Q: What is the target?

A: The 10 kDa chaperonin of Sphingobacterium, possibly just one domain of it.

Q: The target sequence is: MKLIGSRILVTPVQSETKRESGIYVPQTVKKQINRGEISLVGNTVKPSGVFPNGLDIGQKVIFKDGAGIDYEHEGVPCKIMFDYDIIAII

The starting nanobody is: EVQLQASGGGLVQAGGSLRLSCAASRSLDDLLRVGWYRQAPGKQRELVASIYRLGSTLYPDSVKGRFAISRDNAENTVYLQMNSLKPEDTAVYYCNTYDRDNLEFWGQGTQVTVSS

Predicted complex (target, then binder):
């Protein structure tokens, strides 16, 4: 798949289920996912004030809640959004 | 819970090759994506290869054409073939995965050292 313009493909990622402070967080208490990993970048994705060197495949990111459209890519639930929907690189 | 075991690291001269293995405790068909990352001292961790459940692959430009990721569903193992190794490929290499609930799991690292 080739993305057009400033679109990116993001695979949403939840936190691990292991205890970080000794407290277990059950899977049945799920949060809205606003984190993910960039899986593809479009042909005009370019540097911005938040991402001065541009976005790149493999970066872990925080994105605006509700951004993008849902798209299943190769059996993986993903989101297609614009580069400006990314808030931060983690 | 998914457990991943990375192996195959070692010392190799520049221009050489290594093959890393990532053995999963669960069928690869239950994993959405398996990726290899590397981290050199003082640098941020970076992706070097991904393979999706249906078999497509992604590589960053820094390793494209030199690294190849593959999977063996019968052995529940993902491989990273690294060719034409350079000193800048020296790092601890980690595999990770996302299960069907998009939960992320990491393996322990394996050291790759490329001498000039």
């Amino acid at each position: 798949m080739k993305l057009i313009g400033s679109r990116i493909l993001v695979t949403p990622v939840q936190s691990e289920t292991k205890r970080e402070s000794g407290i277990y967080v059950p899977q049945t208490v799920k949060k809205q996912i606003n984190r993910g990993e960039i899986s593809l970048v479009g042909n005009t994705v370019k540097p911005s004030g938040v991402f001065p060197n541009g976005l790149d495949i493999g970066q872990k990111v925080i994105f605006k809640d509700g951004a993008g459209i849902d798209y299943e890519h190769e059996g993986v639930p993903c989101k297609i959004m614009f580069d400006y929907d990314i808030i931060a690189i983690i | 819970e998914v457990q991943l075991q990375a192996s195959g690291g070692g010392l190799v001269q520049a221009g050489g090759s290594l093959r890393l293995s990532c053995a999963a405790s669960r069928s690869l068909d239950d994993l959405l994506r398996v990726g290899w990352y590397r981290q050199a001292p003082g640098k941020q961790r970076e992706l070097v290869a991904s393979i999706y459940r249906l078999g497509s692959t992604l590589y960053p430009d820094s390793v494209k054409g030199r690294f190849a990721i593959s999977r063996d569903n019968a052995e529940n193992t993902v491989y990273l073939q690294m060719n034409s190794l350079k000193p800048e490929d020296t790092a601890v290499y980690y595999c990770n995965t996302y299960d069907r609930d998009n939960l992320e799991f990491w393996g322990q690292g394996t050291q790759v050292t490329v001498s000039s």

Where is the site?

A: With each chain numbered sequentially, it spans the target's strands and loops around Thr11–Glu16, Ile33–Ser39, Ile57–Lys60 and Glu72–Cys78. All structures and outcomes here are computed, not measured. The best design so far is the reference, initially the starting nanobody, which has no reliable pose.

Q: Is the nanobody variant L54H/E104Y, in CDR2 and CDR3, better, worse or a tie?

A: Neither old residue has known contacts. The prediction is worse, and with the pose still uncertain, contacts cannot say why.

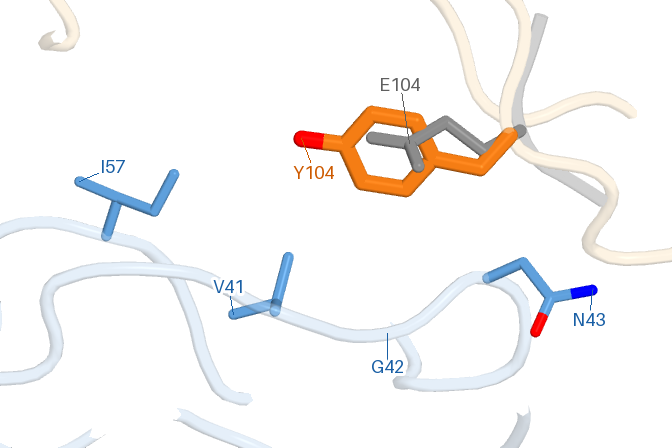
E104Y near target Val41 and Ile57, old binder laid onto the new pose, with old side chains gray, new orange and target residues blue. These views use one predicted model apiece and draw its polar contacts as dashes; the text goes by what most predictions agree on, which may be fewer bonds.

Q: Does R33G, in CDR1, improve or worsen binding?

A: Arg33 has no defined partner. Replacing it worsens predicted binding. No pose settles, though glycine may leave the loop too flexible.

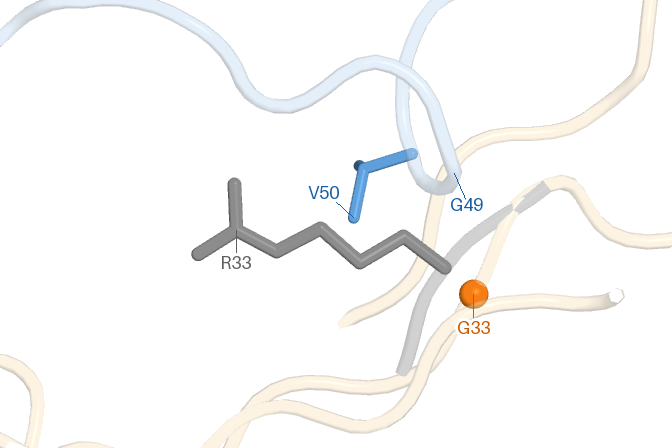
R33G near target Gly49 and Val50, old binder laid onto the new pose.

Q: What happens with R53K/L103V, in CDR2 and CDR3?

A: Both old residues lack assignable contacts. Predicted binding stays put, as does the reference. Val103 rests on target Gln14, while Lys53 finds no lasting partner. Both replacements conserve the chemistry.

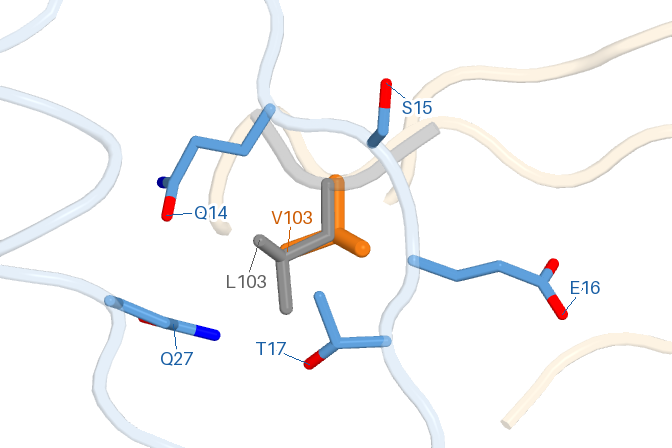
L103V near target Gln14 and Ser15.

Q: Is L32P/L58M, in CDR1 and CDR2, a stronger binder?

A: Neither leucine can be placed on the target yet. The variant is predicted weaker, and its uncertain pose offers no explanation.

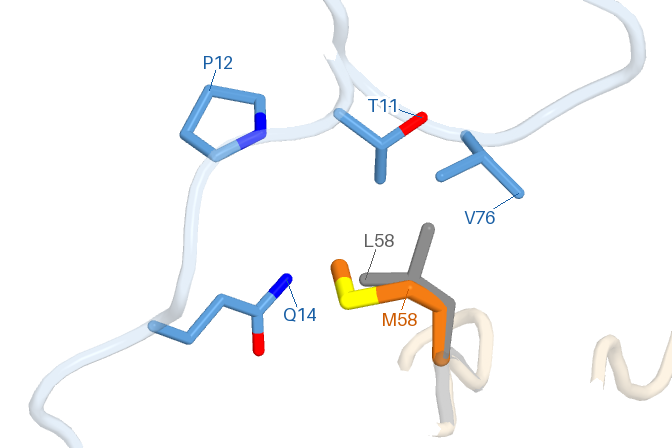
L58M near target Thr11 and Val76, old binder laid onto the new pose.

Q: Does Y52F/N102L, in CDR2 and CDR3, hurt binding?

A: The old residues have no established contacts. The pair helps predicted binding and becomes the reference. Phe52 lies against target Glu74 and Val76. Leu102 meets target Pro12 and Pro77 and forms a backbone hydrogen bond with Gln14. Less polar side chains probably suit these patches, though neither replacement is isolated.

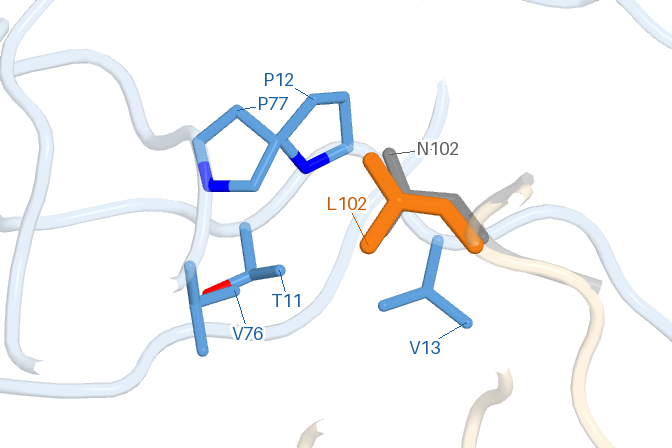
N102L near target Pro12 and Pro77.

Q: Does L103R gain or lose affinity?

A: Leu103 leans on target Gln14. The variant loses predicted affinity. Arg103 holds no stable contact, and binder Glu104 loses its backbone bond to Gln14. Phe52 and Leu58 pick up target His73 and Ser39, apparently too little compensation for a looser CDR3.

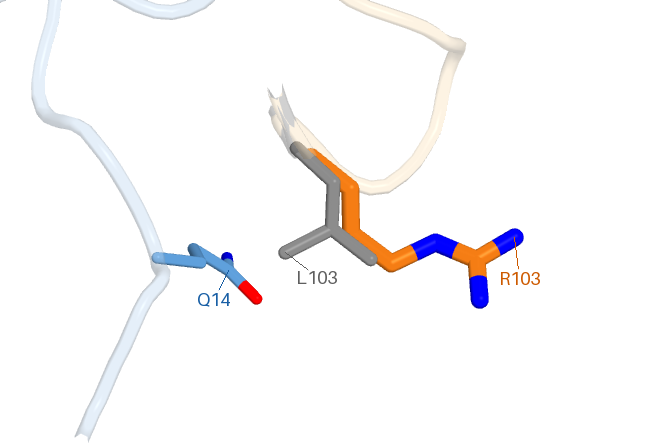
L103R near target Gln14.

Q: Is L54R/L102Y better, worse or a tie?

A: Leu54 touches target Glu74, and Leu102 holds the two prolines and the Gln14 backbone. The prediction is worse, with no dependable pose. Either larger side chain could be responsible.

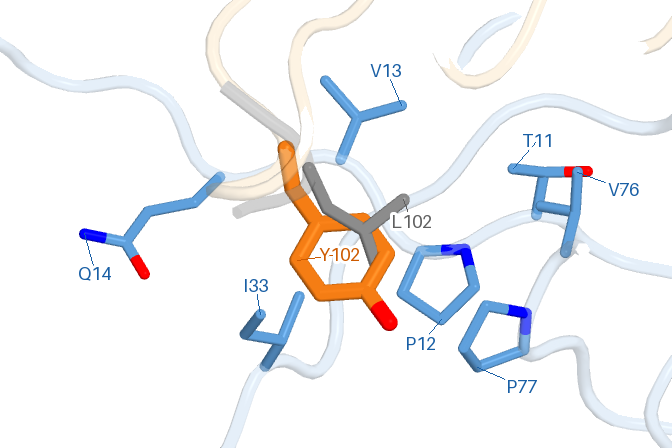
L102Y near target Pro12, Gln14 and Pro77.

Q: Does S56G/Y98N, in CDR2 and CDR3, improve or worsen binding?

A: Ser56 touches target Glu74; Tyr98 covers Thr11 and Val13 and hydrogen-bonds to Glu37. The pair improves predicted binding and is carried forward. Gly56 bonds to Glu74 through its backbone, while Asn98 only grazes Val13. Binder Leu32, Tyr37 and Phe52 gain target Pro77, Glu37 and His73, respectively. Lost are Arg33's salt bridge to Glu37, Leu102's contact with Pro77 and Glu104's backbone bond to Gln14. Smaller side chains may let the nanobody reseat.

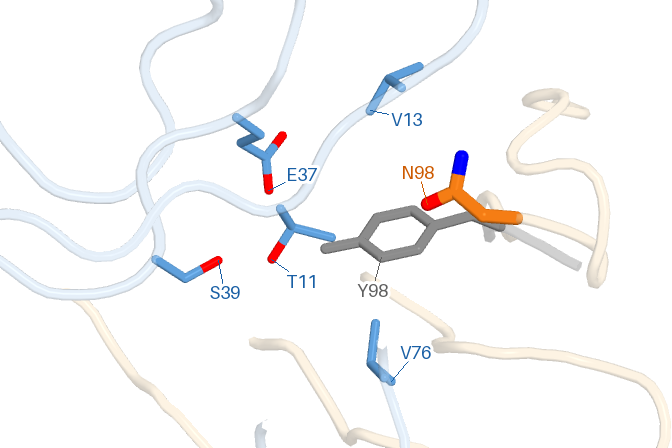
Y98N near target Thr11, Val13 and Glu37.

Q: What happens with L54E/D101Y?

A: Leu54 lies on target Glu74 and Gly75, bonding backbone to backbone with Glu74; Asp101, in CDR3, brushes Gln14. Predicted binding drops sharply and the pose becomes unreliable. Target Glu72 and Glu74 plausibly repel Glu54, though Tyr101 may contribute.

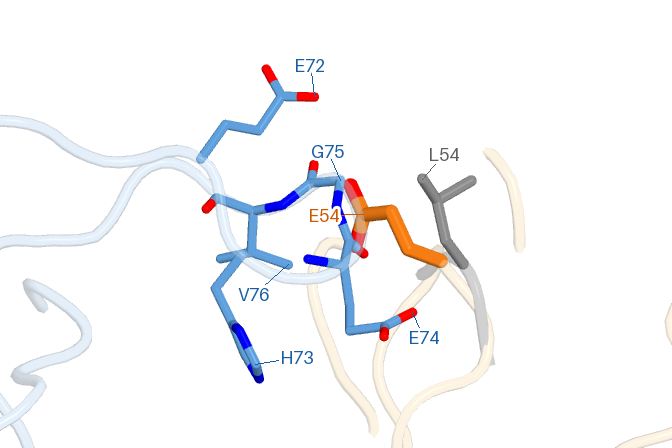
L54E near target Glu72 and Glu74, variant laid onto the earlier pose.

Q: Is R53Y/G56L a stronger binder?

A: Arg53 touches target Gly75 and hydrogen-bonds to its backbone, while Gly56 bonds to Glu74. The variant is predicted much weaker, with no clear pose. Tyrosine may not reproduce arginine's bond, or leucine may crowd the space glycine leaves.

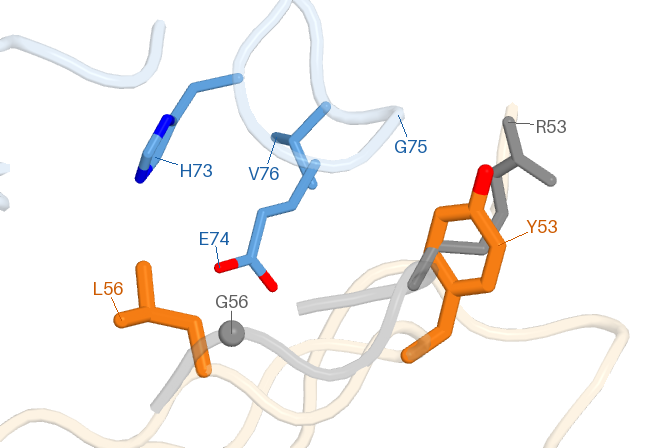
R53Y/G56L near target Glu74 and Gly75.

Q: Does L32F/L103Q hurt binding?

A: Leu32 sits on target Val76 and Pro77, and Leu103 on Gln14. The pair hurts predicted binding badly, leaving the pose uncertain. The ring may be too bulky, or glutamine may pack less well than leucine.

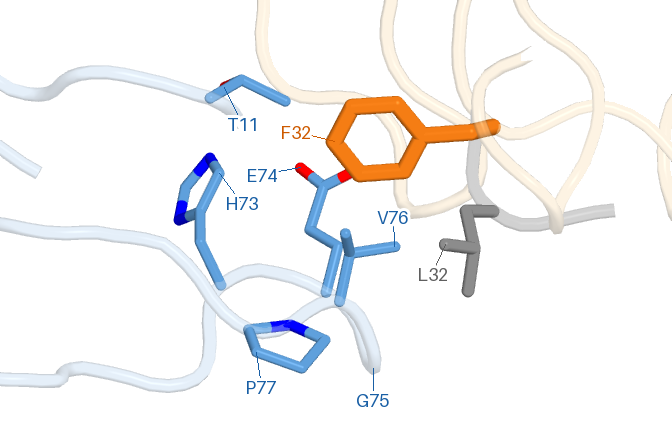
L32F near target Val76 and Pro77.

Q: Does L102F gain or lose affinity?

A: Leu102 now holds only target Gln14, through packing and a backbone bond. The variant gains predicted affinity and becomes the reference. Phe102 keeps that bond and reaches Pro12, Val13, Ile33 and Pro77. This lone replacement suggests that a ring fills the hydrophobic patch better.

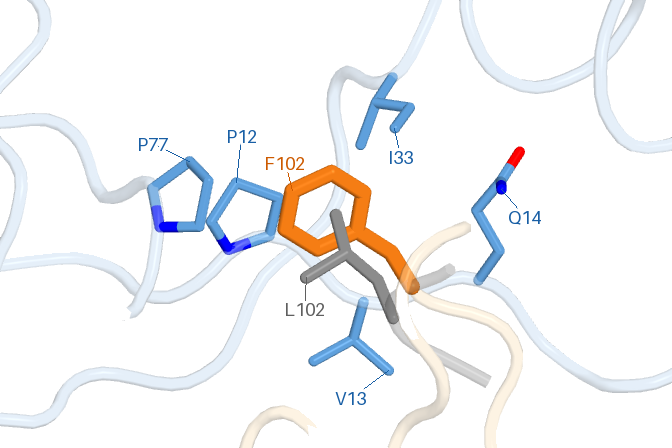
L102F near target Pro12, Val13, Ile33 and Pro77.

Q: Is L32F/L54R better, worse or a tie?

A: Leu32 touches target Val76, and Leu54 holds Glu74 and Gly75. The prediction is far worse, without a trustworthy pose. Both replacements appeared in earlier setbacks, but never alone, so the blame cannot be divided.

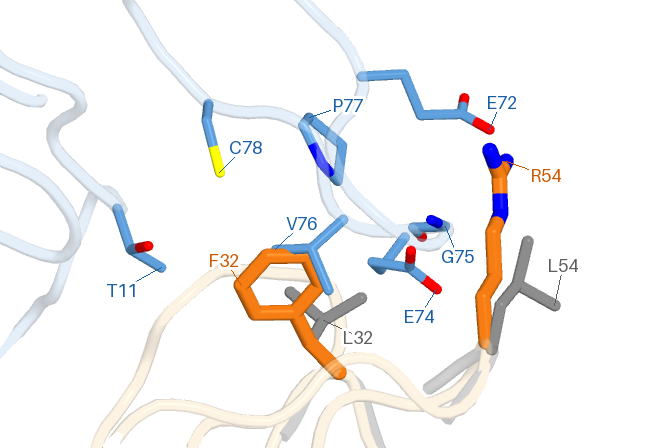
L32F/L54R near target Glu74, Val76 and Pro77, variant laid onto the earlier pose.

Q: Does F102Y/L103Y improve or worsen binding?

A: Phe102 fills the hydrophobic patch, and Leu103 touches target Gln14. The pair looks neutral in the prediction, so the reference stands. Tyr102 keeps the patch and adds a hydrogen bond to the Pro77 backbone; Tyr103 extends to target Ser15 and Arg19. Burying polar groups may offset these gains. Since Tyr102 fits here, Arg54 becomes the likelier culprit in the L54R/L102Y step.

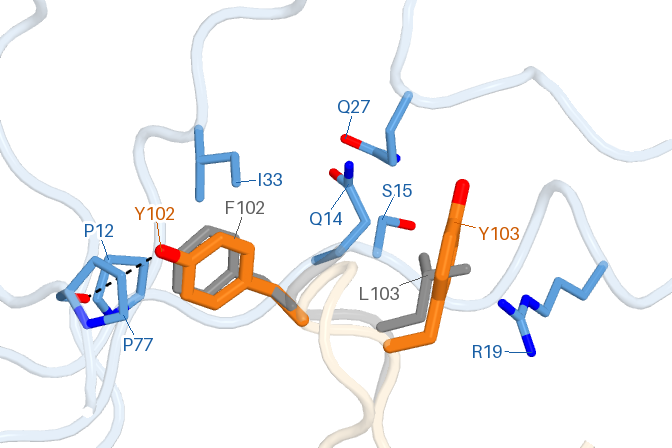
F102Y/L103Y near target Gln14, Arg19 and Pro77.

Q: What happens with R33K/L54K?

A: Arg33 only skims target Thr11 and Glu37, while Leu54 holds Glu74 and Gly75. Predicted binding increases, making this the reference. Lys33 rests on Thr11 and forms a salt bridge with Glu37. Lys54 keeps leucine's contacts and adds a salt bridge to Glu72. Either bridge may explain the gain. Charge alone seems insufficient, since both Arg54 variants fared poorly; lysine's slimmer tip may matter.

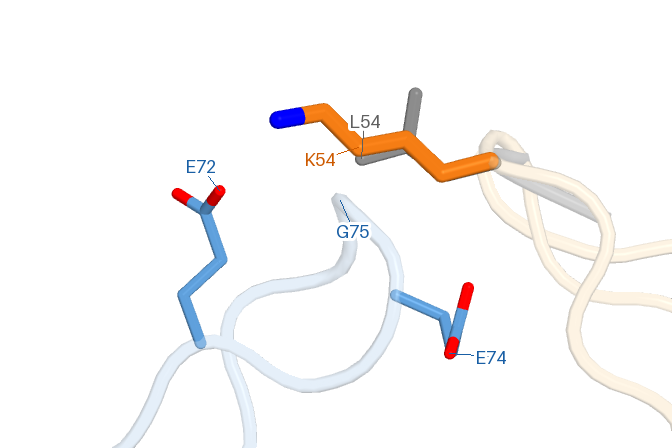
L54K near target Glu72, Glu74 and Gly75.

Q: Is F52H/N98W a stronger binder?

A: Phe52 lies on target His73, Glu74 and Val76, and Asn98 just reaches Val13. The variant is predicted far weaker, with no settled pose. Histidine may be too polar, or tryptophan too large.

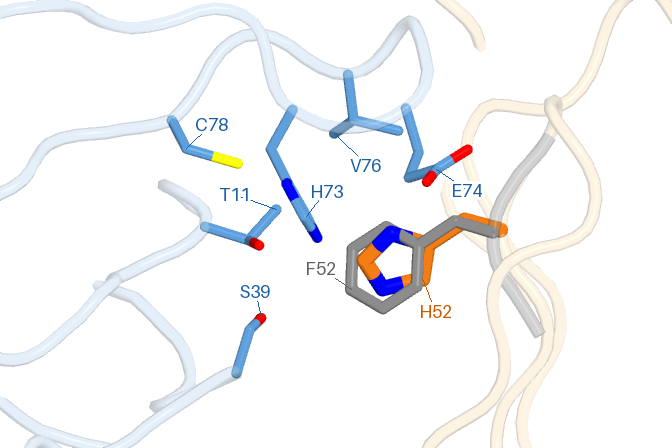
F52H near target His73, Glu74 and Val76.

Q: Which design is best overall?

A: The one carrying R33K/Y52F/L54K/S56G/Y98N/N102F. It is predicted to bind far better than the start, with moderate confidence in its interface.

Its sequence is: EVQLQASGGGLVQAGGSLRLSCAASRSLDDLLKVGWYRQAPGKQRELVASIFRKGGTLYPDSVKGRFAISRDNAENTVYLQMNSLKPEDTAVYYCNTNDRDFLEFWGQGTQVTVSS

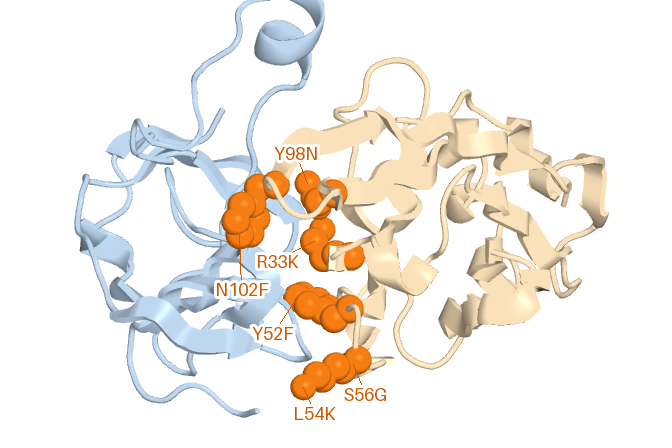
The final complex, target pale blue and binder pale orange, with side chains that differ from the start as orange spheres.

Q: What does this target want from a binder?

A: The predictions favor an aromatic ring at binder position 102, on target Pro12, Val13, Ile33 and Pro77, with backbone bonding to Gln14. They also favor nonpolar packing from Leu32 and Phe52 around target Val76, and an uncharged residue such as Leu103 against Gln14.

Lysines at 33 and 54 pair with target Glu37 and Glu72, while Arg53, Lys54 and Gly56 hydrogen-bond to the Glu74–Gly75 loop. Position 98 seems best kept small. Binder Tyr37 and Glu104 add a hydrogen bond to target Glu37 and a salt bridge to Lys60, respectively.

The predictions disfavor Gly33 and Arg103, each tried alone. Less certainly, because they came in pairs, they argue against Phe32, His52, Tyr53, Leu56, Trp98, Tyr101 and glutamate, histidine or arginine at 54.